Sequence edits in a minibinder against BolA-like protein 2

The target was BolA-like protein 2 from Muroidea. Its binding site was a largely helical surface bordered by loops and strands, and the binder was a 92-residue miniprotein. All structures and outcomes here are predictions, with no measured affinities behind them.

Target sequence: MELSADYLREKLRRDLEAEHVEVEDTTFNRCATSFRVLVVSAKFEGKPLLQRHRLVNECLAEELPHIHAFEQKTLTPEQWTQEWRKCGTQA

Starting binder sequence: QSDIRAFLNVLIQYVEAIIEEGDLSEESLRSAIDEAAEFIASRKGGESAREIIKSLLSGLSGSEIKKLFEKAGLEADDADAFYRQLESYARQ

Modelled complex:
Amino acid sequence: MELSADYLREKLRRDLEAEHVEVEDTTFNRCATSFRVLVVSAKFEGKPLLQRHRLVNECLAEELPHIHAFEQKTLTPEQWTQEWRKCGTQA
Amino acid sequence: QSDIRAFLNVLIQYVEAIIEEGDLSEESLRSAIDEAAEFIASRKGGESAREIIKSLLSGLSGSEIKKLFEKAGLEADDADAFYRQLESYARQ
Repeated sequence: MELSADYLREKLRRDLEAEHVEVEDTTFNRCATSFRVLVVSAKFEGKPLLQRHRLVNECLAEELPHIHAFEQKTLTPEQWTQEWRKCGTQA
Repeated sequence: QSDIRAFLNVLIQYVEAIIEEGDLSEESLRSAIDEAAEFIASRKGGESAREIIKSLLSGLSGSEIKKLFEKAGLEADDADAFYRQLESYARQ
């Protein structure tokens, strides 16, 4: 099984029909394959955060046992737009 | 062990989600344990979740585990209570 950032990004994008996916390889050493992911998908709309994380975990069920540390953020498109606003001050 | 690590990763994810949503309670934390255990059980068969949790509890000190919970965002008292919930789950 090949576990690369590109592999995970493409799988998450397709399976969750994601508008945006970022995957960072945070592997510290050779035996500790680790990733941080950001997934933006309309499939997350109306779901509590735990359920959104569950969707990602279900998508990656075969890969997770081989990952040492896995961190995720799951955003709706609206939440993603809000993140792109600068730490917004309004005058 | 990969199964122990997978359980811990999923458990921490769910705790972080509960905290971020402001839904922290004894009941929501128990749900996090149940959901993480079900994730493992669906892969390994039904008996194995308790065995994995027992292995986690014997393989890491309580102090190490509570520090992981604190890094996830639990206050020290909540991390202690959550550790006791996890311990109780393993005994059932």

Initially, the binder's first helix ran from target P65 and H68, past N57 and Q72, to P48, L49 and L50. Its second helix reached target R54, N57, A61 and L64. Each trial was compared with the parent sequence, meaning the best design up to that point.

Trial 1 changed A to L at position 6, in the first helix, and the predicted effect was positive. Alanine had only grazed target L64 and P65, whereas leucine packed against both, probably burying more of this nonpolar patch. Binder S2 lost its contact with P65. L6 was carried forward.

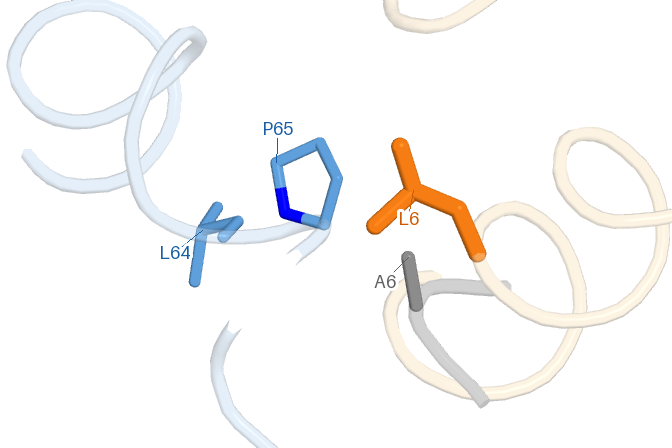
A to L at position 6 beside target L64 and P65, with the old side chain gray, the new one orange and target residues blue. Each close-up shows one of several predicted models, with close polar atoms joined by dashes; the text follows the consensus of the predictions, so the two can differ.

Trial 2 combined E to R at position 20 with A to Q at position 32, and the variant underperformed severely in silico. E20 had rested against target L49, while A32, in the second helix, had brushed L50. No reliable binding pose emerged, so the cause could not be traced. The parent sequence was kept.

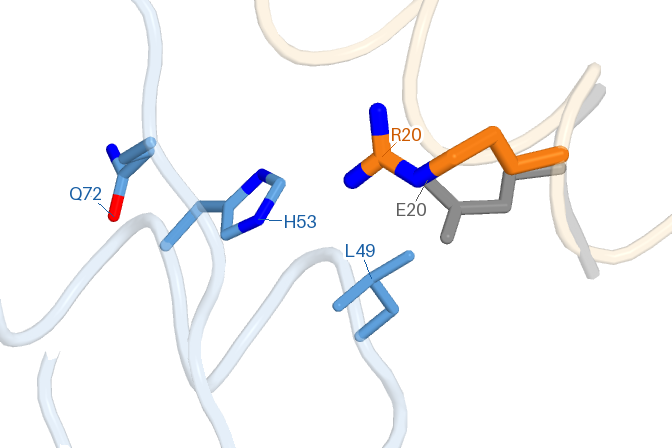
E to R at position 20, overlaid on the parent pose near target L49, H53 and Q72.

Trial 3 introduced E to Q at position 21 and E to R at position 38, which were predicted to be tolerated, without real gain. Q21 still touched target L49 but lost the hydrogen bond to its backbone and the contact with P48. R38 packed against target R54 despite their like charges. New packing by binder E35 and F39 may have compensated. Neither edit was retained.

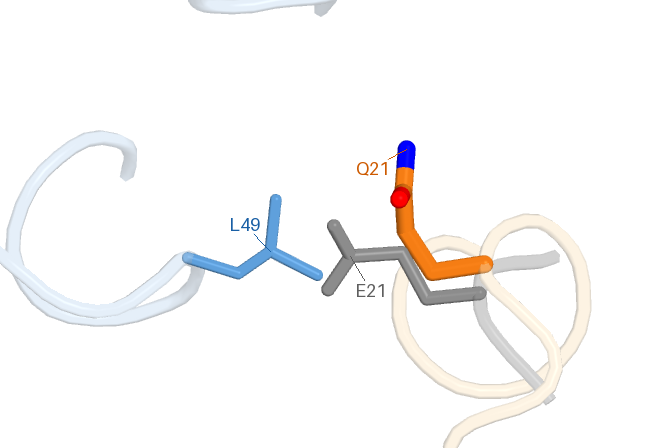
E to Q at position 21 near target L49, with the parent overlaid on the new pose.

Trial 4 replaced Y with L at position 14, and predicted binding was essentially unchanged. Leucine preserved the packing on target L50 and H53 but gave up the R54 contact and the hydrogen bond to N57. Binder N9 gained a hydrogen bond to the backbone of target I67, while E20 and E21 lost contacts. The tyrosine hydroxyl thus seemed dispensable, although Y14 stayed.

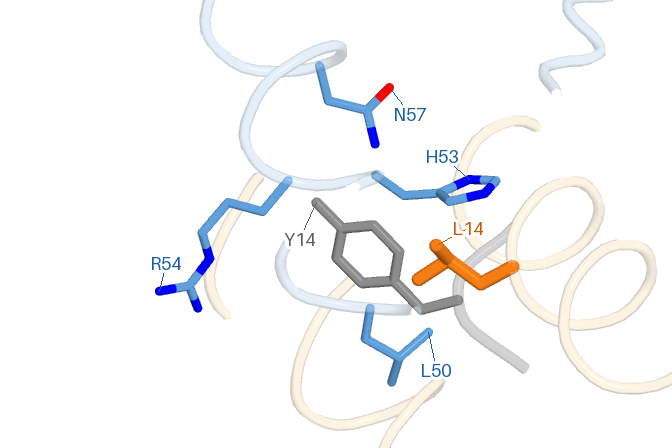
Y to L at position 14 among target L50, H53, R54 and N57.

Trial 5 paired E to I at position 20 with E to M at position 21, and the predicted effect was negative. I20 made no lasting target contact. M21 touched target L49 but no longer P48, and lost the backbone hydrogen bond. Nonpolar side chains may be poorly suited to this end of the helix. Both edits were discarded.

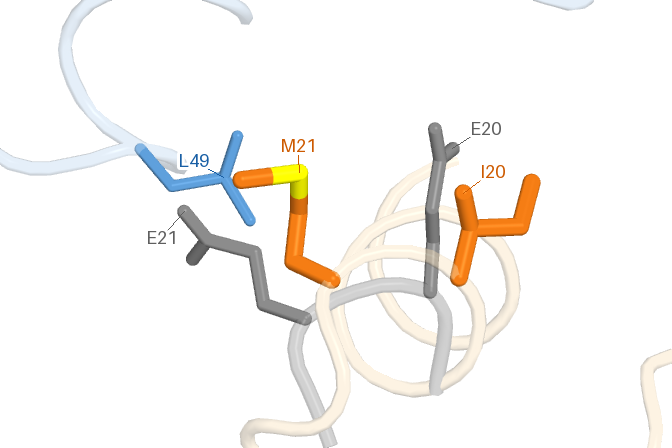
E to I at position 20 and E to M at position 21 near target L49, with the parent overlaid on the new pose.

Trial 6 changed E to D at position 21 and E to F at position 35, and the variant outperformed the parent sequence in silico. The shorter D21 kept the hydrogen bond to the backbone of target L49. E35 had touched target L50 and formed a salt bridge with R54, whereas F35 packed on L50, Q51 and R54. An aromatic ring can cover both leucine and the aliphatic stem of arginine, which may have helped, though neither edit was tested alone. Both were adopted.

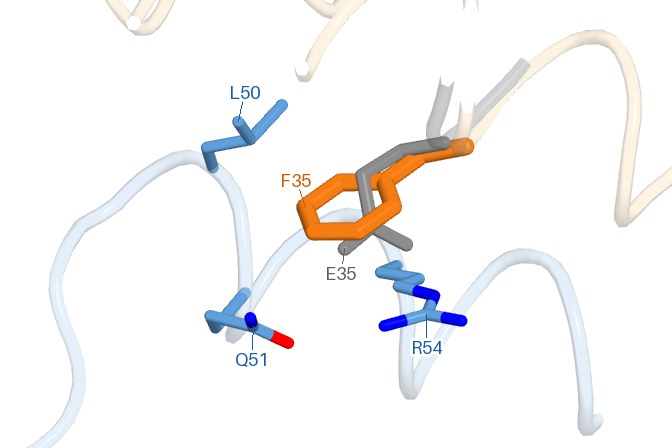
E to F at position 35 beside target L50, Q51 and R54.

Trial 7 substituted M for S at position 55, with a neutral predicted effect. Neither side chain at this third-helix position engaged the target consistently, and serine was retained.

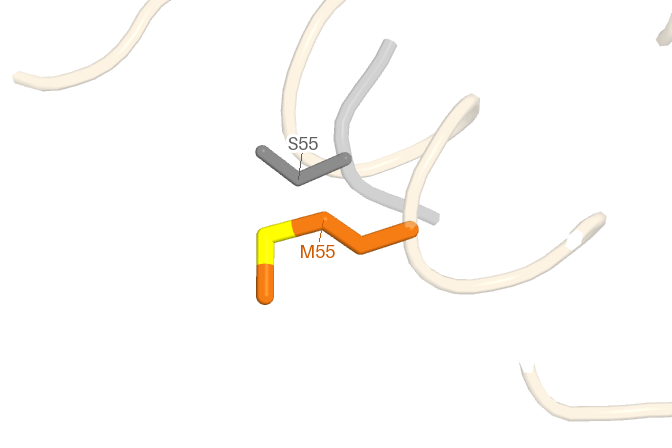
S to M at position 55, with no target residue close enough to draw.

Trial 8 made A to W at position 17 and F to W at position 35, a pair predicted to be highly damaging. A17 had sat against target L49, and F35 against L50, Q51 and R54. The variant could not be placed on the target with confidence. Crowding by either bulky indole was a plausible cause, and both edits were dropped.

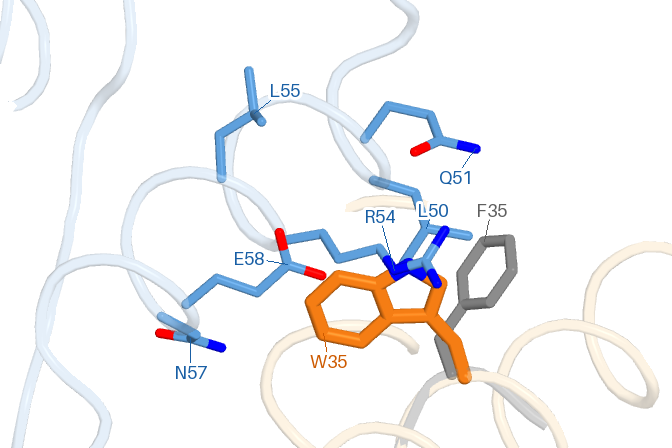
F to W at position 35, overlaid on the parent pose near target L50, Q51, R54 and E58.

Trial 9 combined L to F at position 6 with E to R at position 20 and was predicted to weaken binding. F6 still packed on target L64 and P65, and R20 on L49, so the contacts offered no explanation. R20 had also appeared in the unfavorable trial 2, but never alone. The parent sequence stood.

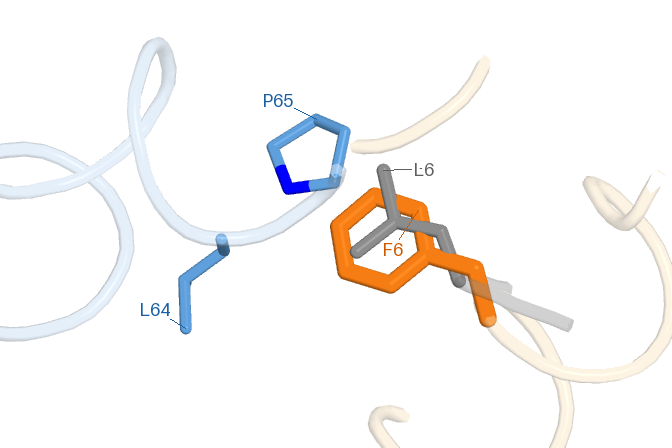
L to F at position 6 beside target L64 and P65.

Trial 10 introduced V to I at position 10 and K to R at position 67, together predicted to be advantageous. Like valine, I10 only skimmed target N57, and binder position 67, in the fourth helix, stayed out of regular contact. The interface did not account for the gain, which might have reflected better packing within the binder. Both edits were carried forward.

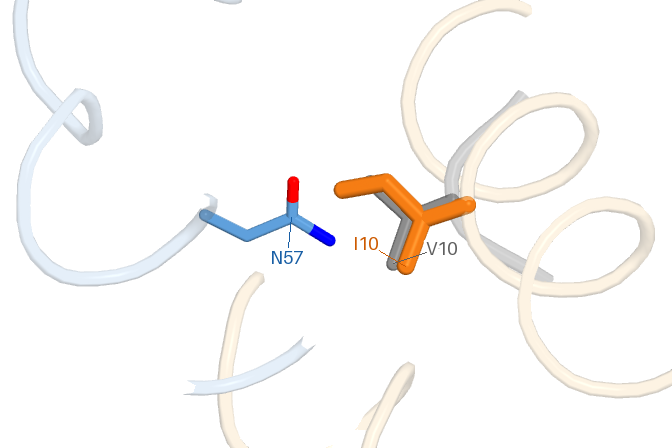
V to I at position 10 near target N57.

Trial 11 changed D to Q at position 21 and F to E at position 35, and the predicted effect was strongly negative. Q21 lost the hydrogen bond to the backbone of target L49. E35 formed a salt bridge with R54 and a hydrogen bond to Q51, but the packing on L50 disappeared, as did that of binder F39 on L64. Because Q21 had been tolerated in trial 3, losing the phenylalanine may have mattered more. Neither edit was kept.

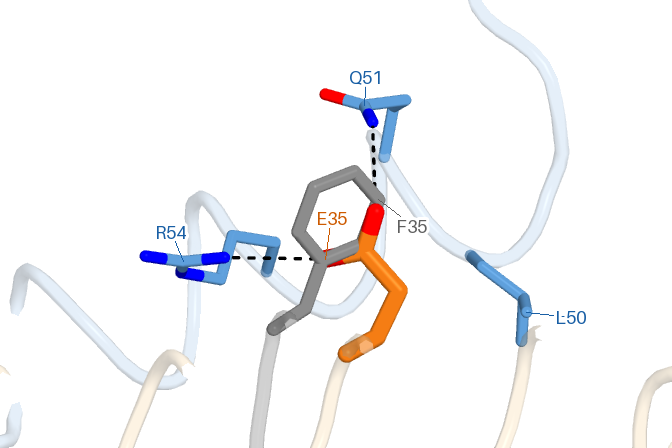
F to E at position 35 beside target L50, Q51 and R54.

Trial 12 paired R to T at position 5 with L to M at position 6, and the variant underperformed in silico. The short threonine lost arginine's packing on target H68, and M6 touched P65 but not L64. Binder N9 also lost its hydrogen bond to the H68 backbone, suggesting that this end of the helix had loosened. R5 and L6 remained.

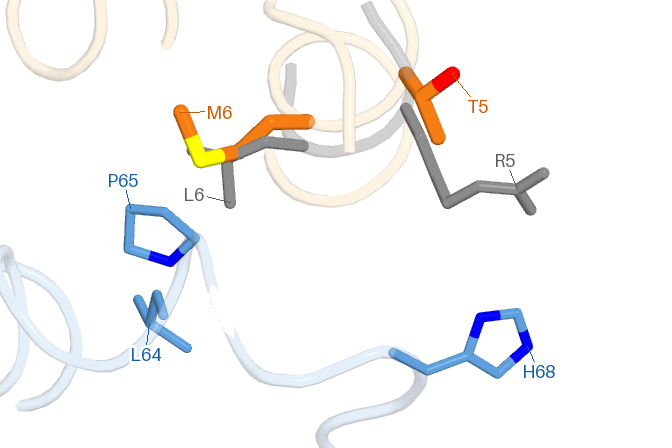
R to T at position 5 and L to M at position 6 near target L64, P65 and H68.

Trial 13 made L to M at position 29 and F to G at position 35, which were predicted to be damaging. Position 29 had no stable target contact before or after. Glycine gave up the packing on target L50 and scarcely reached R54. That loss, or glycine's tendency to destabilize helices, was the likelier cause. The variant was set aside.

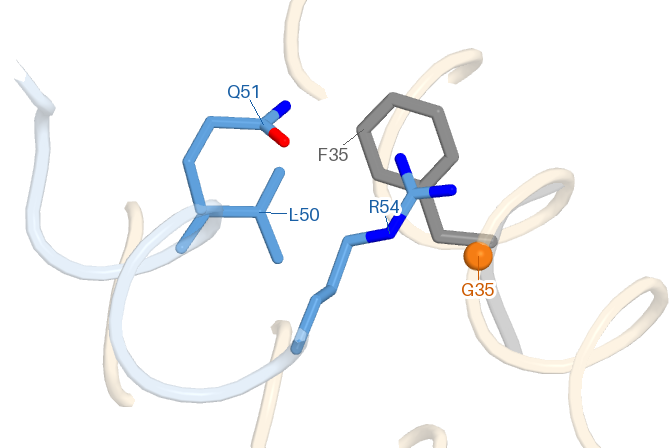
F to G at position 35 beside target L50, Q51 and R54.

Trial 14 combined D to P at position 21 with F to W at position 39 and was predicted to weaken binding greatly. No dependable pose was obtained. Proline could not have reproduced aspartate's hydrogen bond to target L49 and may have distorted the helix, while tryptophan may have overfilled F39's place against target N57, A61 and L64. Both edits were rejected.

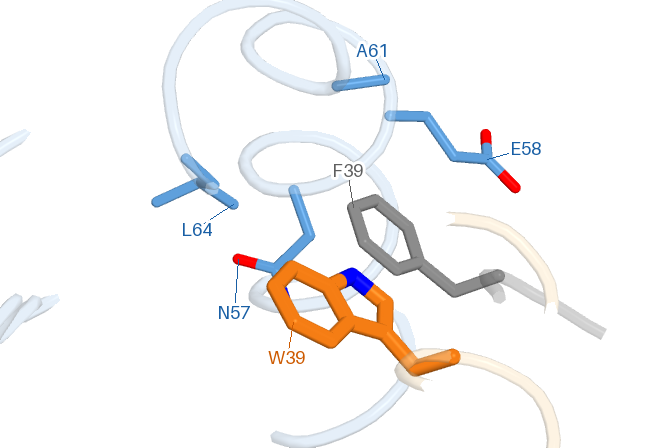
F to W at position 39, overlaid on the parent pose near target N57, E58, A61 and L64.

Trial 15 introduced Y to G at position 14 and F to Y at position 35, with a negative predicted effect. G14 hardly touched target L50 and lost tyrosine's contacts with H53, R54 and N57. Y35 packed on R54 but not L50, and the salt bridge from binder E38 to R54 was lost. Since leucine had been tolerated at position 14, side-chain bulk there probably mattered, though Y35 may have contributed. The parent sequence was unchanged.

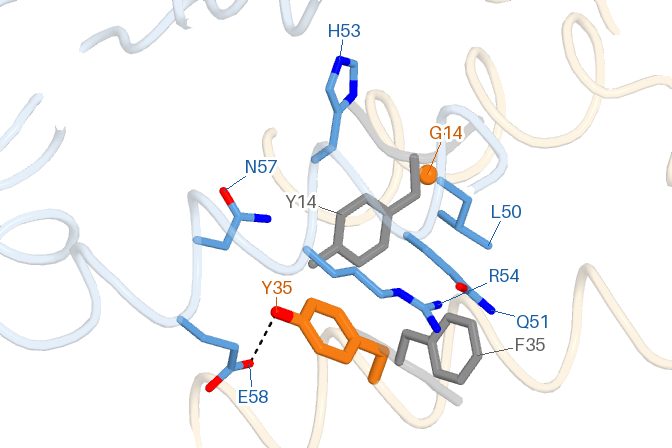
Y to G at position 14 and F to Y at position 35 near target L50, H53, R54 and N57.

Trial 16 replaced E with R at position 16, a charge reversal predicted to be tolerated. Neither residue held a contact with the target, although neighboring binder A17 gained packing on target H53. With no clear benefit, E16 stayed.

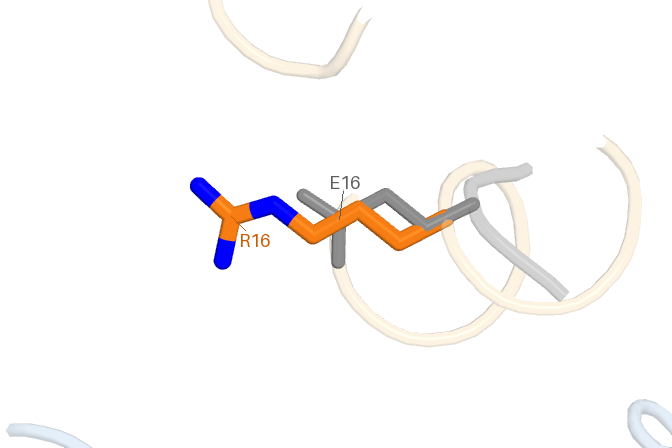
E to R at position 16, with no target residue near enough to show.

Trial 17 changed S to Q at position 31, and the variant performed about as well as the parent sequence in silico. Serine had grazed target L50, and glutamine also reached Q51, apparently too lightly to matter. The edit was not adopted.

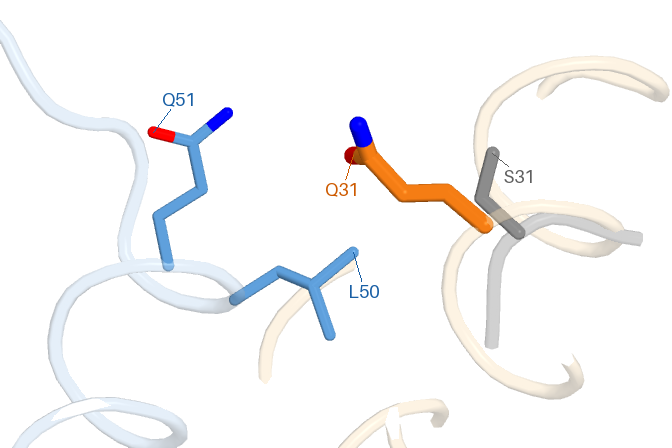
S to Q at position 31 near target L50 and Q51.

Trial 18 paired D to Y at position 3 with R to L at position 43 and was predicted to strengthen binding. D3 had made no persistent contact, whereas Y3 packed on target P65. R43 had touched P65, and L43 covered both A61 and P65. Replacing charged side chains with largely nonpolar ones probably suited this hydrophobic patch, although their separate contributions were unresolved. Both were kept.

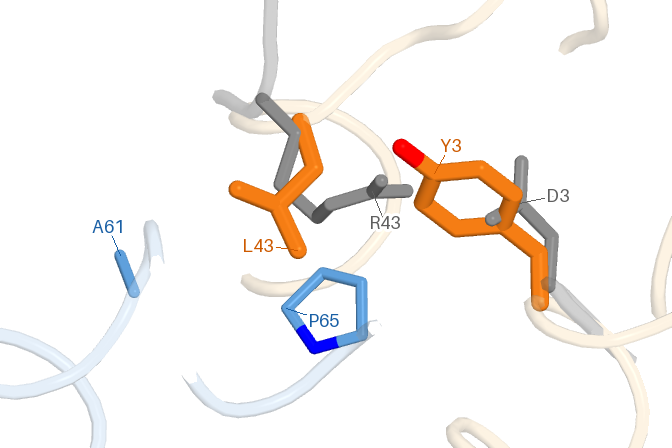
D to Y at position 3 and R to L at position 43 beside target A61 and P65.

This variant was the best overall, with a confidently modelled interface, and it far outperformed the starting design in silico. It differed from the start by Y3, L6, I10, D21, F35, L43 and R67.

Final binder sequence: QSYIRLFLNILIQYVEAIIEDGDLSEESLRSAIDFAAEFIASLKGGESAREIIKSLLSGLSGSEIKRLFEKAGLEADDADAFYRQLESYARQ

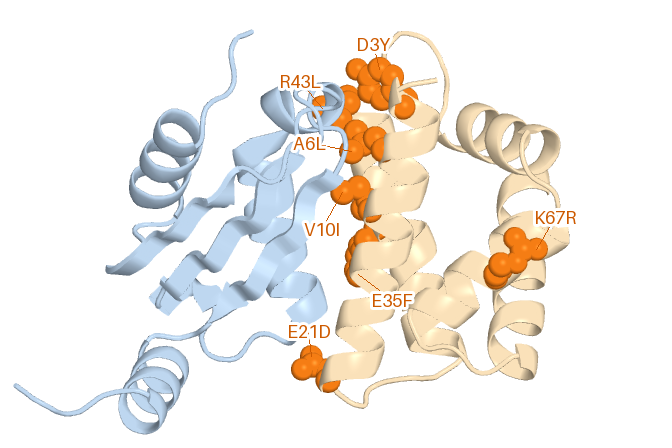
The final complex, with the target pale blue, the binder pale orange and the altered side chains as orange spheres.

The predictions favored nonpolar cover at both ends of the site. Binder Y3, L6, F39 and L43 surrounded target A61, L64 and P65, and only L6 among these had shown a benefit alone. Toward the other end, A17, I18 and E20 met target L49 and L50. Position 14 accepted tyrosine or leucine, and the favored designs had phenylalanine at position 35, across target L50 and R54.

Polar contacts completed the modelled interface. Binder D21 hydrogen-bonded to the L49 backbone, Q13 to N57 and Q72, and N9 to the H68 backbone, while R5 lay against H68 and E38 paired with R54. The predictions disfavored variants with tryptophan at 17, 35 or 39, glycine at 14 or 35, proline or methionine at 21, or replacements for R5, L6 or E20, as well as those exchanging F35 for glutamate or tyrosine. All of these came in paired edits, so no single substitution was shown to be responsible.